The target here is a helix-turn-helix domain protein from an unclassified member of Candidatus Hydrogenedentes, and the chain shown may be one domain of it. The binder is a nanobody. Every statement about binding below rests on computed structures, not on measurements. Both chains are numbered sequentially along the sequences shown.

Target sequence: MPKETYSLENHPSRLLSVDEVGAFLGVSGKTVRRYHNMHLLPEPIRLGGKLLLKWRLGDLDRWVSEQAEAAQ
Starting nanobody: QVQLVESGGGSVQAGGSLRLSCAASGNTLSLVWVGWFRQGPGKEREGVASIFTIFSSTYYTDSVKGRFTISQDNAKNTIYLQMNSLKPEDTAMYFCAGATEVGIRWSDPSKYAYWGRGTQVTVSS

The predicted pose of the binder on its target:
């Protein structure tokens, strides 16, 4: 298996807040909430059945790649 | 509901330029794709250019790359298509179209829910 290391800041399991997702996408946190409410983003994580407004960095990266690939 | 209205079509000689505008109104924040399709005489409707608004990513069919530029003005809810170095093969009815779904191919007209009435572009040799 390849030995890849990630910084804690860029680890795929890092949880991003609404504002951090905004920075990731280049939009405001308000826009991120709108996208979430419109069901346009990957599902945020759930903990104990509760929906938290946190996203895994790896899920966002994969989602971005999937949108770009599907678009072609 | 979203309404799309095209403008800027007309007649031009080969080598000329035109700029198309698409004004969007209604629930415009629901649009994640906005773009341009065209249909020439006796041809199927084809994708020309489109923007994925979440990333502001642009897509073009090969025959227009380097000649056409799609852009948006969020303050005006308007999408533009700058068409340079026009050729007779570009003659078509041009339609503005909008989609509300992610994960679609940019050029698939069946994925766009909203359509304008079209504006004619005619390029004479």
């Amino acid at each position: 298996m390849p030995k890849e290391t990630y910084s804690l800041e860029n680890h795929p399991s890092r949880l991003l807040s609404v504002d951090e997702v905004g920075a990731f996408l280049g939009v405001s946190g308000k826009t991120v909430r709108r996208y979430h409410n419109m069901h346009l983003l990957p599902e945020p994580i759930r903990l104990g059945g509760k929906l938290l407004l946190k996203w895994r960095l790896g899920d966002l990266d994969r989602w971005v790649s999937e949108q770009a690939e599907a678009a072609q | 509901q979203v309404q799309l209205v095209e403008s800027g079509g007309g007649s031009v000689q080969a080598g000329g330029s035109l700029r198309l505008s698409c004004a969007a109104s209604g629930n415009t924040l629901s649009l994640v794709w906005v773009g341009w399709f065209r249909q020439g005489p006796g041809k199927e409707r084809e994708g020309v250019a489109s923007i994925f608004t979440i990333f502001s990513s642009t897509y073009y069919t090969d025959s227009v790359k380097g000649r056409f530029t799609i852009s948006q003005d969020n303050a005006k809810n308007t999408i533009y298509l700058q068409m340079n170095s026009l050729k007779p093969e570009d003659t078509a009815m041009y339609f503005c179209a909008g989609a509300t779904e992610v994960g679609i191919r940019w050029s698939d007209p069946s994925k766009y829910a909203y359509w304008g009435r079209g504006t004619q572009v005619t390029v004479s040799s």

How does the starting design sit? All three of its binding loops touch the target. In the first, Leu29 rests on target Arg34, Val32 on Leu40 and Trp33 on Ala71. In the second, Ile54 lies against Tyr35, Leu40 and Trp63, Phe55 covers Leu25, Trp63, Val64 and Gln67, and Tyr59 meets Ala71. In the third, Val102 reaches Leu40, the backbone of Gly103 hydrogen-bonds to Gln67, Arg105 lies on Gln72, and Trp106 pairs backbone to backbone with Ala71. The surface is largely nonpolar, with a positive charge at Arg34.

## Val102 to Ile, Ile104 to Leu

What happens when two greasy side chains in the third loop become slightly different greasy side chains? Val102 packs against target Leu40, while Ile104 only grazes Ala70 and Ala71. With both swaps, predicted affinity decreases greatly, and the best design so far stays as it is. No reliable pose emerges, so the new contacts can't be read. Perhaps the extra bulk of Ile102 fits poorly, but the pair isn't separated.

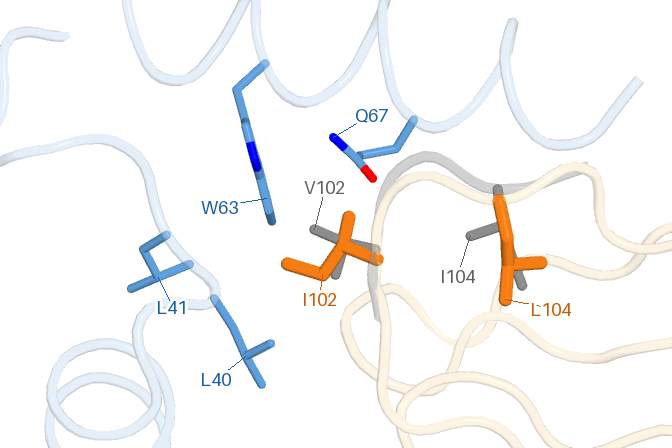
Val102 to Ile and Ile104 to Leu, with the old side chains gray, the new ones orange and target residues Leu40, Leu41, Trp63 and Gln67 blue. Dashes in these pictures mark polar contacts in a single prediction; the text follows the consensus of the predictions, so the two can differ.

## Val32 to Gly, Phe55 to Tyr

Can the first loop give up a side chain while the second gains a hydroxyl? Val32 sits on target Leu40; Phe55 covers Leu25, Trp63, Val64 and Gln67. This candidate is predicted to bind far more weakly, so it is set aside. Its placement is too uncertain to show new contacts. Glycine has no side chain to offer Leu40, which may contribute, though Tyr55 could matter too.

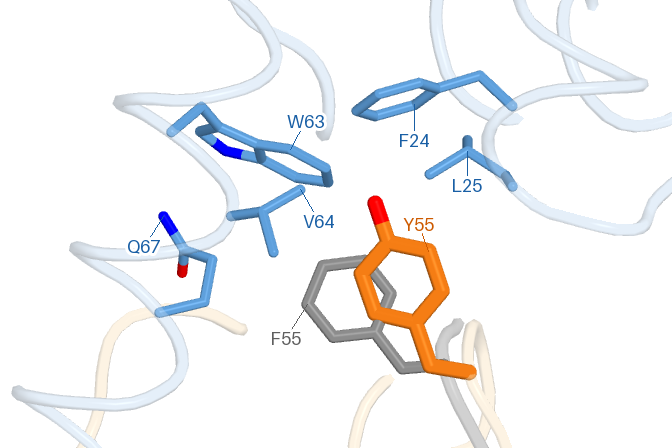
Phe55 to Tyr, laid onto the earlier pose beside target residues Phe24, Leu25, Trp63, Val64 and Gln67.

## Ile104 to Pro, Arg105 to Asp

What if the third loop takes a rigid proline and, next to it, a reversed charge? Ile104 lightly touches target Ala70 and Ala71, and Arg105 lies on Gln72. Together the swaps are predicted to impair binding severely, and the best design so far is kept. The model settles on no dependable arrangement. Proline's rigidity may disturb the loop, but the charge reversal is an equally open explanation.

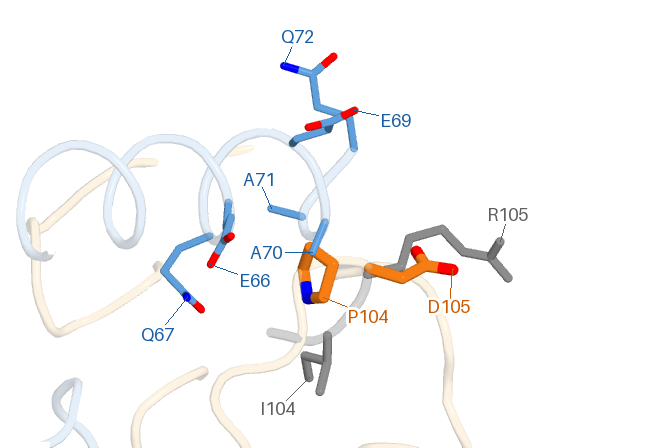
Ile104 to Pro and Arg105 to Asp, laid onto the earlier pose near target residues Glu66, Gln67, Glu69, Ala70, Ala71 and Gln72.

## Phe52 to Thr, Phe55 to Asp

Does the second loop need both of its phenylalanines? Phe52 merely brushes target Gln67, while Phe55 spreads over Leu25, Trp63, Val64 and Gln67. Predicted binding is much weaker once they become Thr and Asp, and neither swap is carried forward. The new contacts remain unresolved. A likely reason is that Asp brings a negative charge to a mostly nonpolar patch.

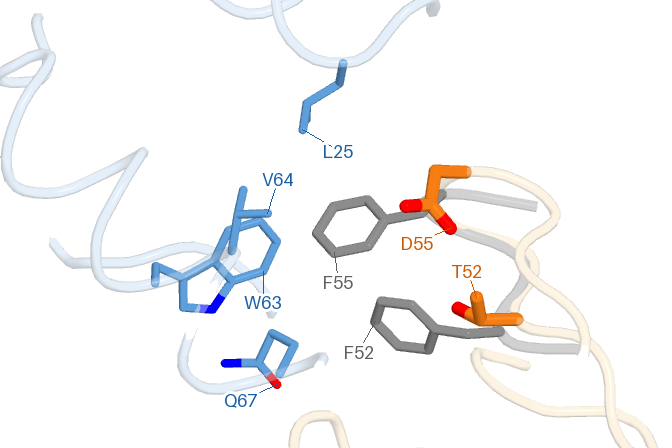
Phe52 to Thr and Phe55 to Asp, laid onto the earlier pose beside target residues Leu25, Trp63, Val64 and Gln67.

## Val102 to Ala, Gly103 to Leu

Suppose bulk moves one place along the third loop: less at 102, more at 103. Does the interface tolerate it? Val102 packs on target Leu40, and Gly103 makes a backbone hydrogen bond to Gln67. The answer is a large predicted loss of affinity, leaving the best design so far unchanged. No pose is firm enough to interpret. Ala102 offers less surface to Leu40, and Leu103 may crowd a spot where glycine fits.

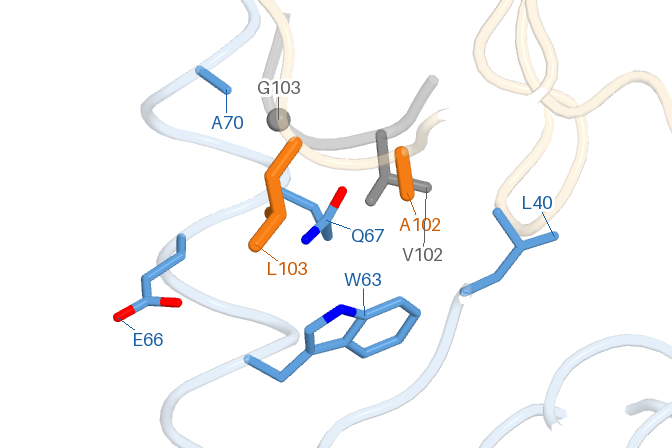
Val102 to Ala and Gly103 to Leu, with target residues Leu40, Trp63, Glu66, Gln67 and Ala70.

## Val102 to Gln, Gly103 to Tyr

Would longer, more polar side chains find partners at the same two positions? The residues replaced are Val102, resting on target Leu40, and Gly103, whose backbone bonds to Gln67. The candidate is predicted to bind far more weakly and is not adopted. Where the new side chains go is unclear. Polar Gln is a poor match for Leu40, and Tyr103 adds considerable bulk; either could be responsible.

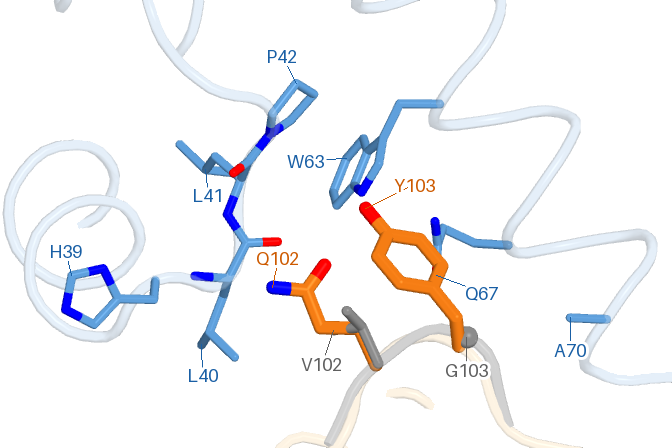
Val102 to Gln and Gly103 to Tyr, laid onto the earlier pose near target residues His39, Leu40, Leu41, Pro42, Trp63, Gln67 and Ala70.

## Tyr59 to Lys, Val102 to Ile

What does a lysine do where a tyrosine meets the target's end? Tyr59 packs on target Ala71, and Val102, which becomes Ile alongside it, packs on Leu40. Predicted affinity falls sharply, and the best design so far holds its place. The contacts can't be traced with confidence. Lys59 trades an aromatic ring for a charged chain beside a small nonpolar residue, a plausible handicap, but Ile102 is not cleared of blame.

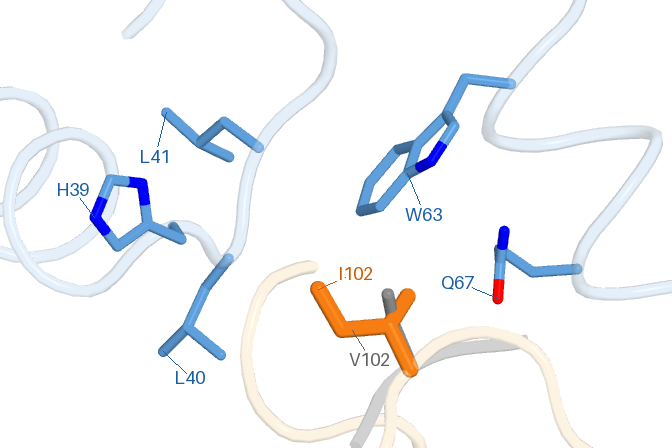
Val102 to Ile, with target residues His39, Leu40, Leu41, Trp63 and Gln67.

## Ser30 to Arg, Tyr59 to Ala

And if Tyr59 is cut back to alanine while the first loop gains a long, charged residue? Ser30 just reaches target Met38; Tyr59 packs on Ala71. These swaps are predicted to impair binding by a wide margin, so both are dropped. No trustworthy pose shows what replaces the old contacts. Ala59 loses most of the tyrosine's surface, which may be part of the cause.

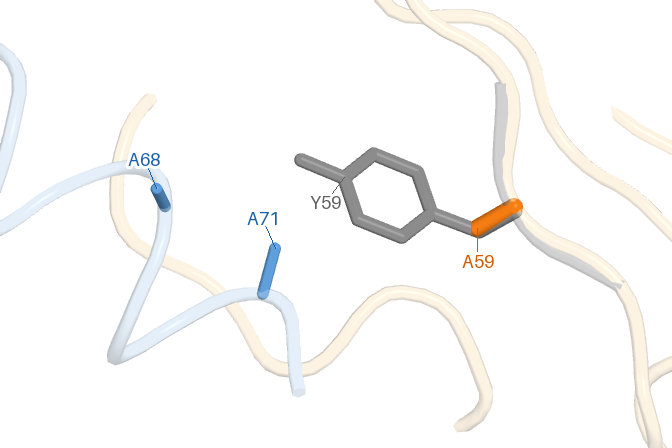
Tyr59 to Ala, laid onto the earlier pose beside target residues Ala68 and Ala71.

## Leu29 to Asp, Phe55 to His

Could an acid serve better than a greasy residue beside an arginine? Leu29 packs on target Arg34. In the same candidate, Phe55, which covers Leu25, Trp63, Val64 and Gln67, becomes His. Predicted affinity increases greatly, and this becomes the best design so far. Asp29 still packs on Arg34 and now forms a salt bridge with it, as opposite charges readily do. His55 keeps only Leu25 and Val64, while Phe52 now packs on Trp63 and Gln67. The salt bridge is a likely help, but the two swaps arrive together.

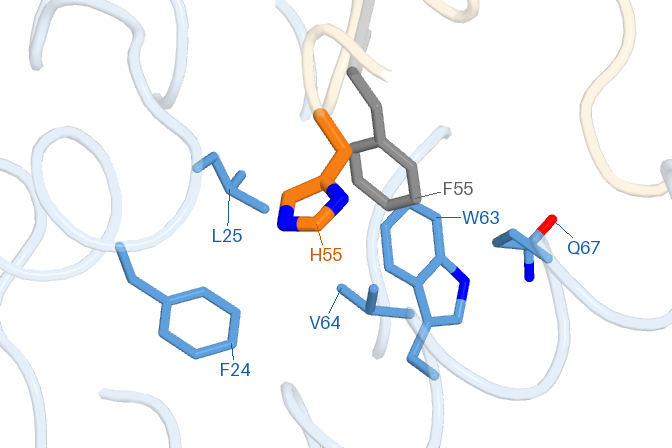
Phe55 to His, with target residues Phe24, Leu25, Trp63, Val64 and Gln67.

## Asp29 to Phe, Gly103 to Met

Is the charge at 29 needed, or would a large aromatic ring do? Asp29 packs on target Arg34 and forms a salt bridge with it, and Gly103, here changed to Met, bonds through its backbone to Gln67. The pair is predicted to bind much more weakly, and the best design so far keeps Asp29 and Gly103. No clear pose is available. Phe29 cannot form a salt bridge, which fits the result, though the bulk of Met103 may also hurt.

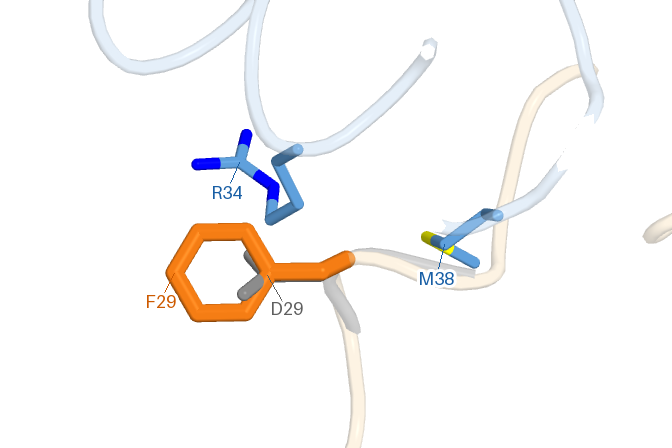
Asp29 to Phe, laid onto the earlier pose beside target residues Arg34 and Met38.

## His55 to Leu, Trp106 to Phe

What if 55 becomes nonpolar again, and the tryptophan at 106 shrinks to a smaller ring? His55 packs on target Leu25 and Val64; Trp106 pairs backbone to backbone with Ala71. Predicted binding is plainly stronger, and both swaps are carried forward as the new best design so far. Leu55 packs on Val64 alone, and Phe106 keeps the backbone pairing. Elsewhere, Val102 packs on Leu40 and the Arg105 side chain hydrogen-bonds to the backbone of Gln72. These gains may explain the improvement, but neither swap can claim it alone.

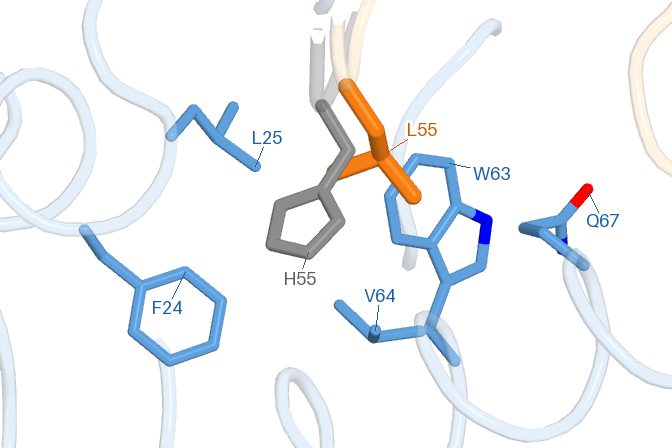
His55 to Leu, with target residues Phe24, Leu25, Trp63, Val64 and Gln67.

## Val102 to Thr, Phe106 to Leu

Thr is close to Val in size, and Leu is nonpolar like Phe. Are these near-matches good enough? Val102 packs on target Leu40, and Phe106 holds its backbone bond with Ala71. Predicted affinity decreases greatly, and the best design so far is untouched. The new contacts stay obscure. Thr102 puts a polar group near Leu40, one possible reason; the loss of the ring at 106 is another.

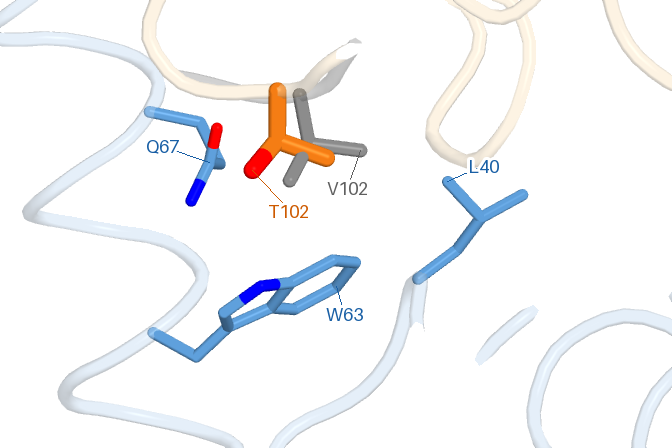
Val102 to Thr, with target residues Leu40, Trp63 and Gln67.

## Phe52 to Ile, Ile54 to Pro

How much reshaping can the second loop take? Phe52 packs on target Trp63 and Gln67, and Ile54 touches Leu25, Tyr35, Leu40 and Trp63. With Ile and Pro in their places, the candidate is predicted to bind far more weakly and goes no further. It yields no settled pose. Pro54 is rigid and offers less side chain to that nonpolar cluster, a reasonable suspicion but not an isolated one.

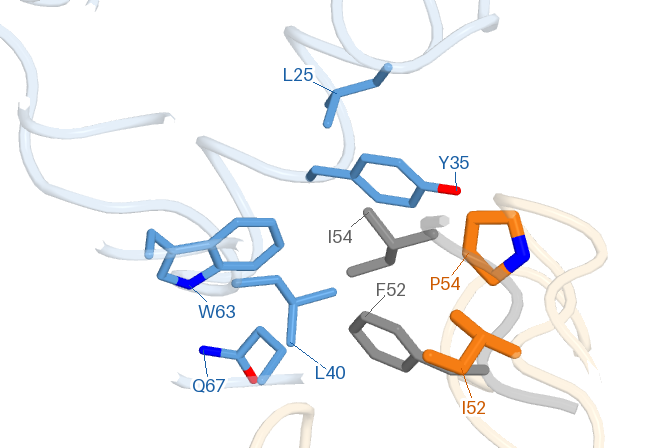
Phe52 to Ile and Ile54 to Pro, laid onto the earlier pose near target residues Leu25, Tyr35, Leu40, Trp63 and Gln67.

## Leu55 to Ile, Arg105 to Leu

Can Arg105 be replaced by something greasy if 55 barely changes? Leu55 packs on target Val64. Arg105 lies on Gln72, its side chain bonds to the backbone of Gln72, and its own backbone pairs with that of Ala70. Predicted binding is much weaker, and the best design so far remains. This time the contacts are visible: Ile55 still packs on Val64 and Leu105 on Gln72, but both hydrogen bonds at 105 are gone. Leucine's side chain cannot form the one to Gln72, which probably matters.

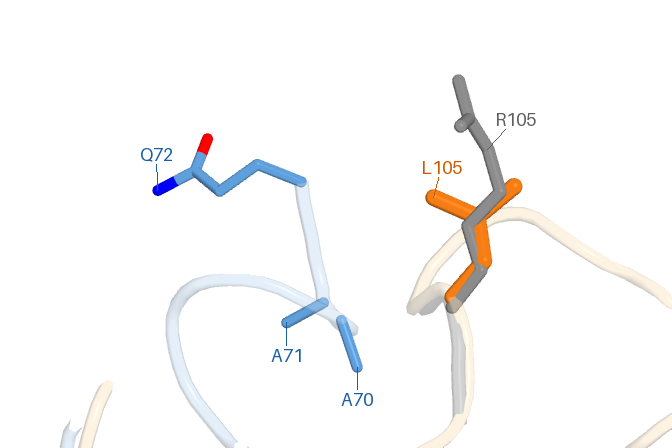
Arg105 to Leu, with target residues Ala70, Ala71 and Gln72.

## Ser30 to Asp, Ile54 to Tyr

Does the cluster around Ile54 have room for a ring? Ile54 packs on target Leu25, Tyr35, Leu40 and Trp63, while Ser30, becoming Asp, is only at the edge of Met38. The swaps are predicted to impair binding badly, and neither is kept. No convincing pose emerges. Tyr54 may be too large for the space Ile fills, though Asp30 is not ruled out.

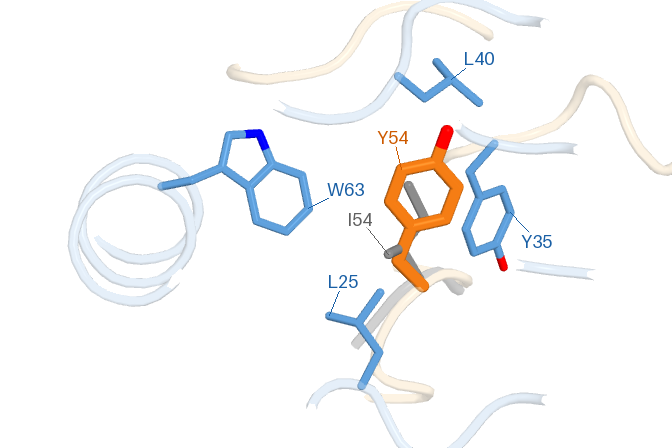
Ile54 to Tyr, laid onto the earlier pose beside target residues Leu25, Tyr35, Leu40 and Trp63.

## Ile54 to Trp, Arg105 to Phe

And a still larger ring at 54, with another at 105? Ile54 touches target Leu25, Tyr35, Leu40 and Trp63; Arg105 packs on Gln72, bonds to its backbone through the side chain, and pairs by backbone with Ala70. Predicted affinity drops steeply, so the best design so far stands. The resulting contacts are not resolved. Trp54's bulk and Phe105's inability to replace the arginine's side-chain bond are both credible causes.

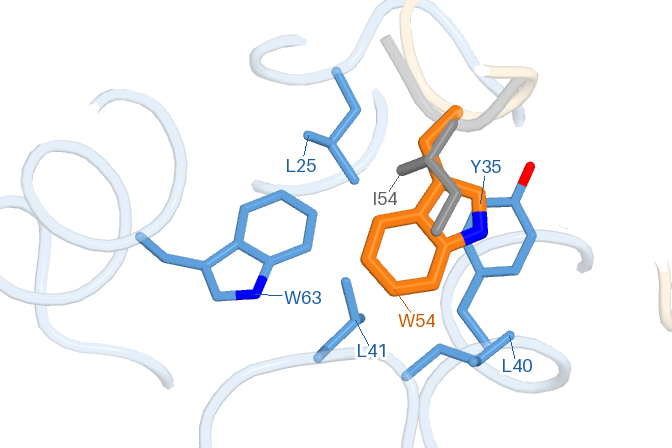
Ile54 to Trp, laid onto the earlier pose beside target residues Leu25, Tyr35, Leu40, Leu41 and Trp63.

## Tyr59 to Asn, Arg105 to Leu

What if both residues that touch the target's last residue change at once? Tyr59 packs on target Ala71 and Gln72. Arg105 packs on Gln72 and bonds to its backbone through the side chain, while its own backbone pairs with Ala70. The candidate is predicted to bind far more weakly, and it is not carried forward. No secure pose shows the new arrangement. Asn59 lacks the aromatic surface and Leu105 the polar reach, so either loss could contribute.

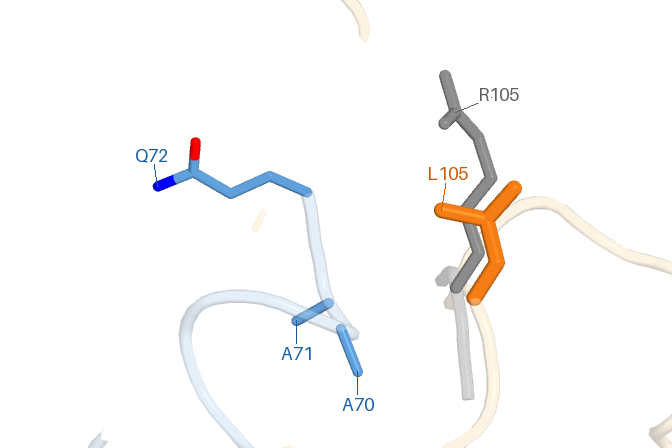
Arg105 to Leu, with target residues Ala70, Ala71 and Gln72.

## What does this target want from a binder?

The best design overall carries Asp29, Leu55 and Phe106, and its predicted affinity is far higher than the starting design's.

Final nanobody: QVQLVESGGGSVQAGGSLRLSCAASGNTDSLVWVGWFRQGPGKEREGVASIFTILSSTYYTDSVKGRFTISQDNAKNTIYLQMNSLKPEDTAMYFCAGATEVGIRFSDPSKYAYWGRGTQVTVSS

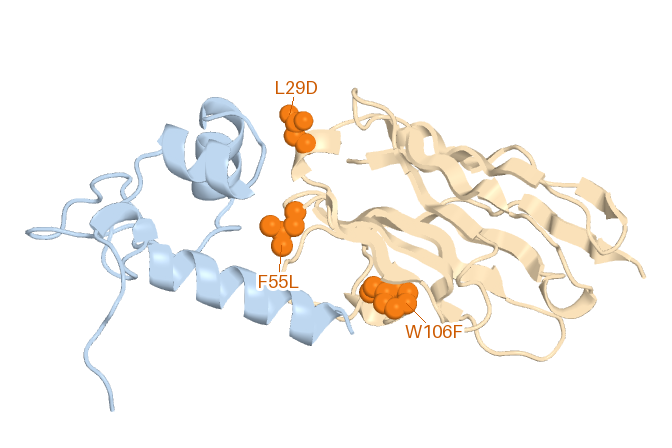
The whole final complex, with the target pale blue, the binder pale orange and the side chains that differ from the start as orange spheres.

The predictions favor a nonpolar core. Ile54 meets target Leu25, Tyr35, Leu40 and Trp63, and Pro, Tyr and Trp all fare worse there. Val102 suits Leu40 better than Ile, Ala, Gln or Thr. Phe52 covers Trp63 and Gln67. Position 55 is more forgiving: His and then Leu appear in improved designs, while candidates with Tyr, Asp or Ile there fall behind.

Around that core, they favor an acid at 29, facing Arg34, although the final model lists packing there and no salt bridge. They favor glycine at 103, an aromatic ring at 59, and Arg105, whose side chain reaches the backbone of Gln72. Phe106 does well where Leu does not. What to avoid, then, is bulk at 103, large rings or proline at 54, and the loss of arginine at 105.

How firm is this? Every swap was tested alongside another, so these are patterns across pairs, not proven single effects.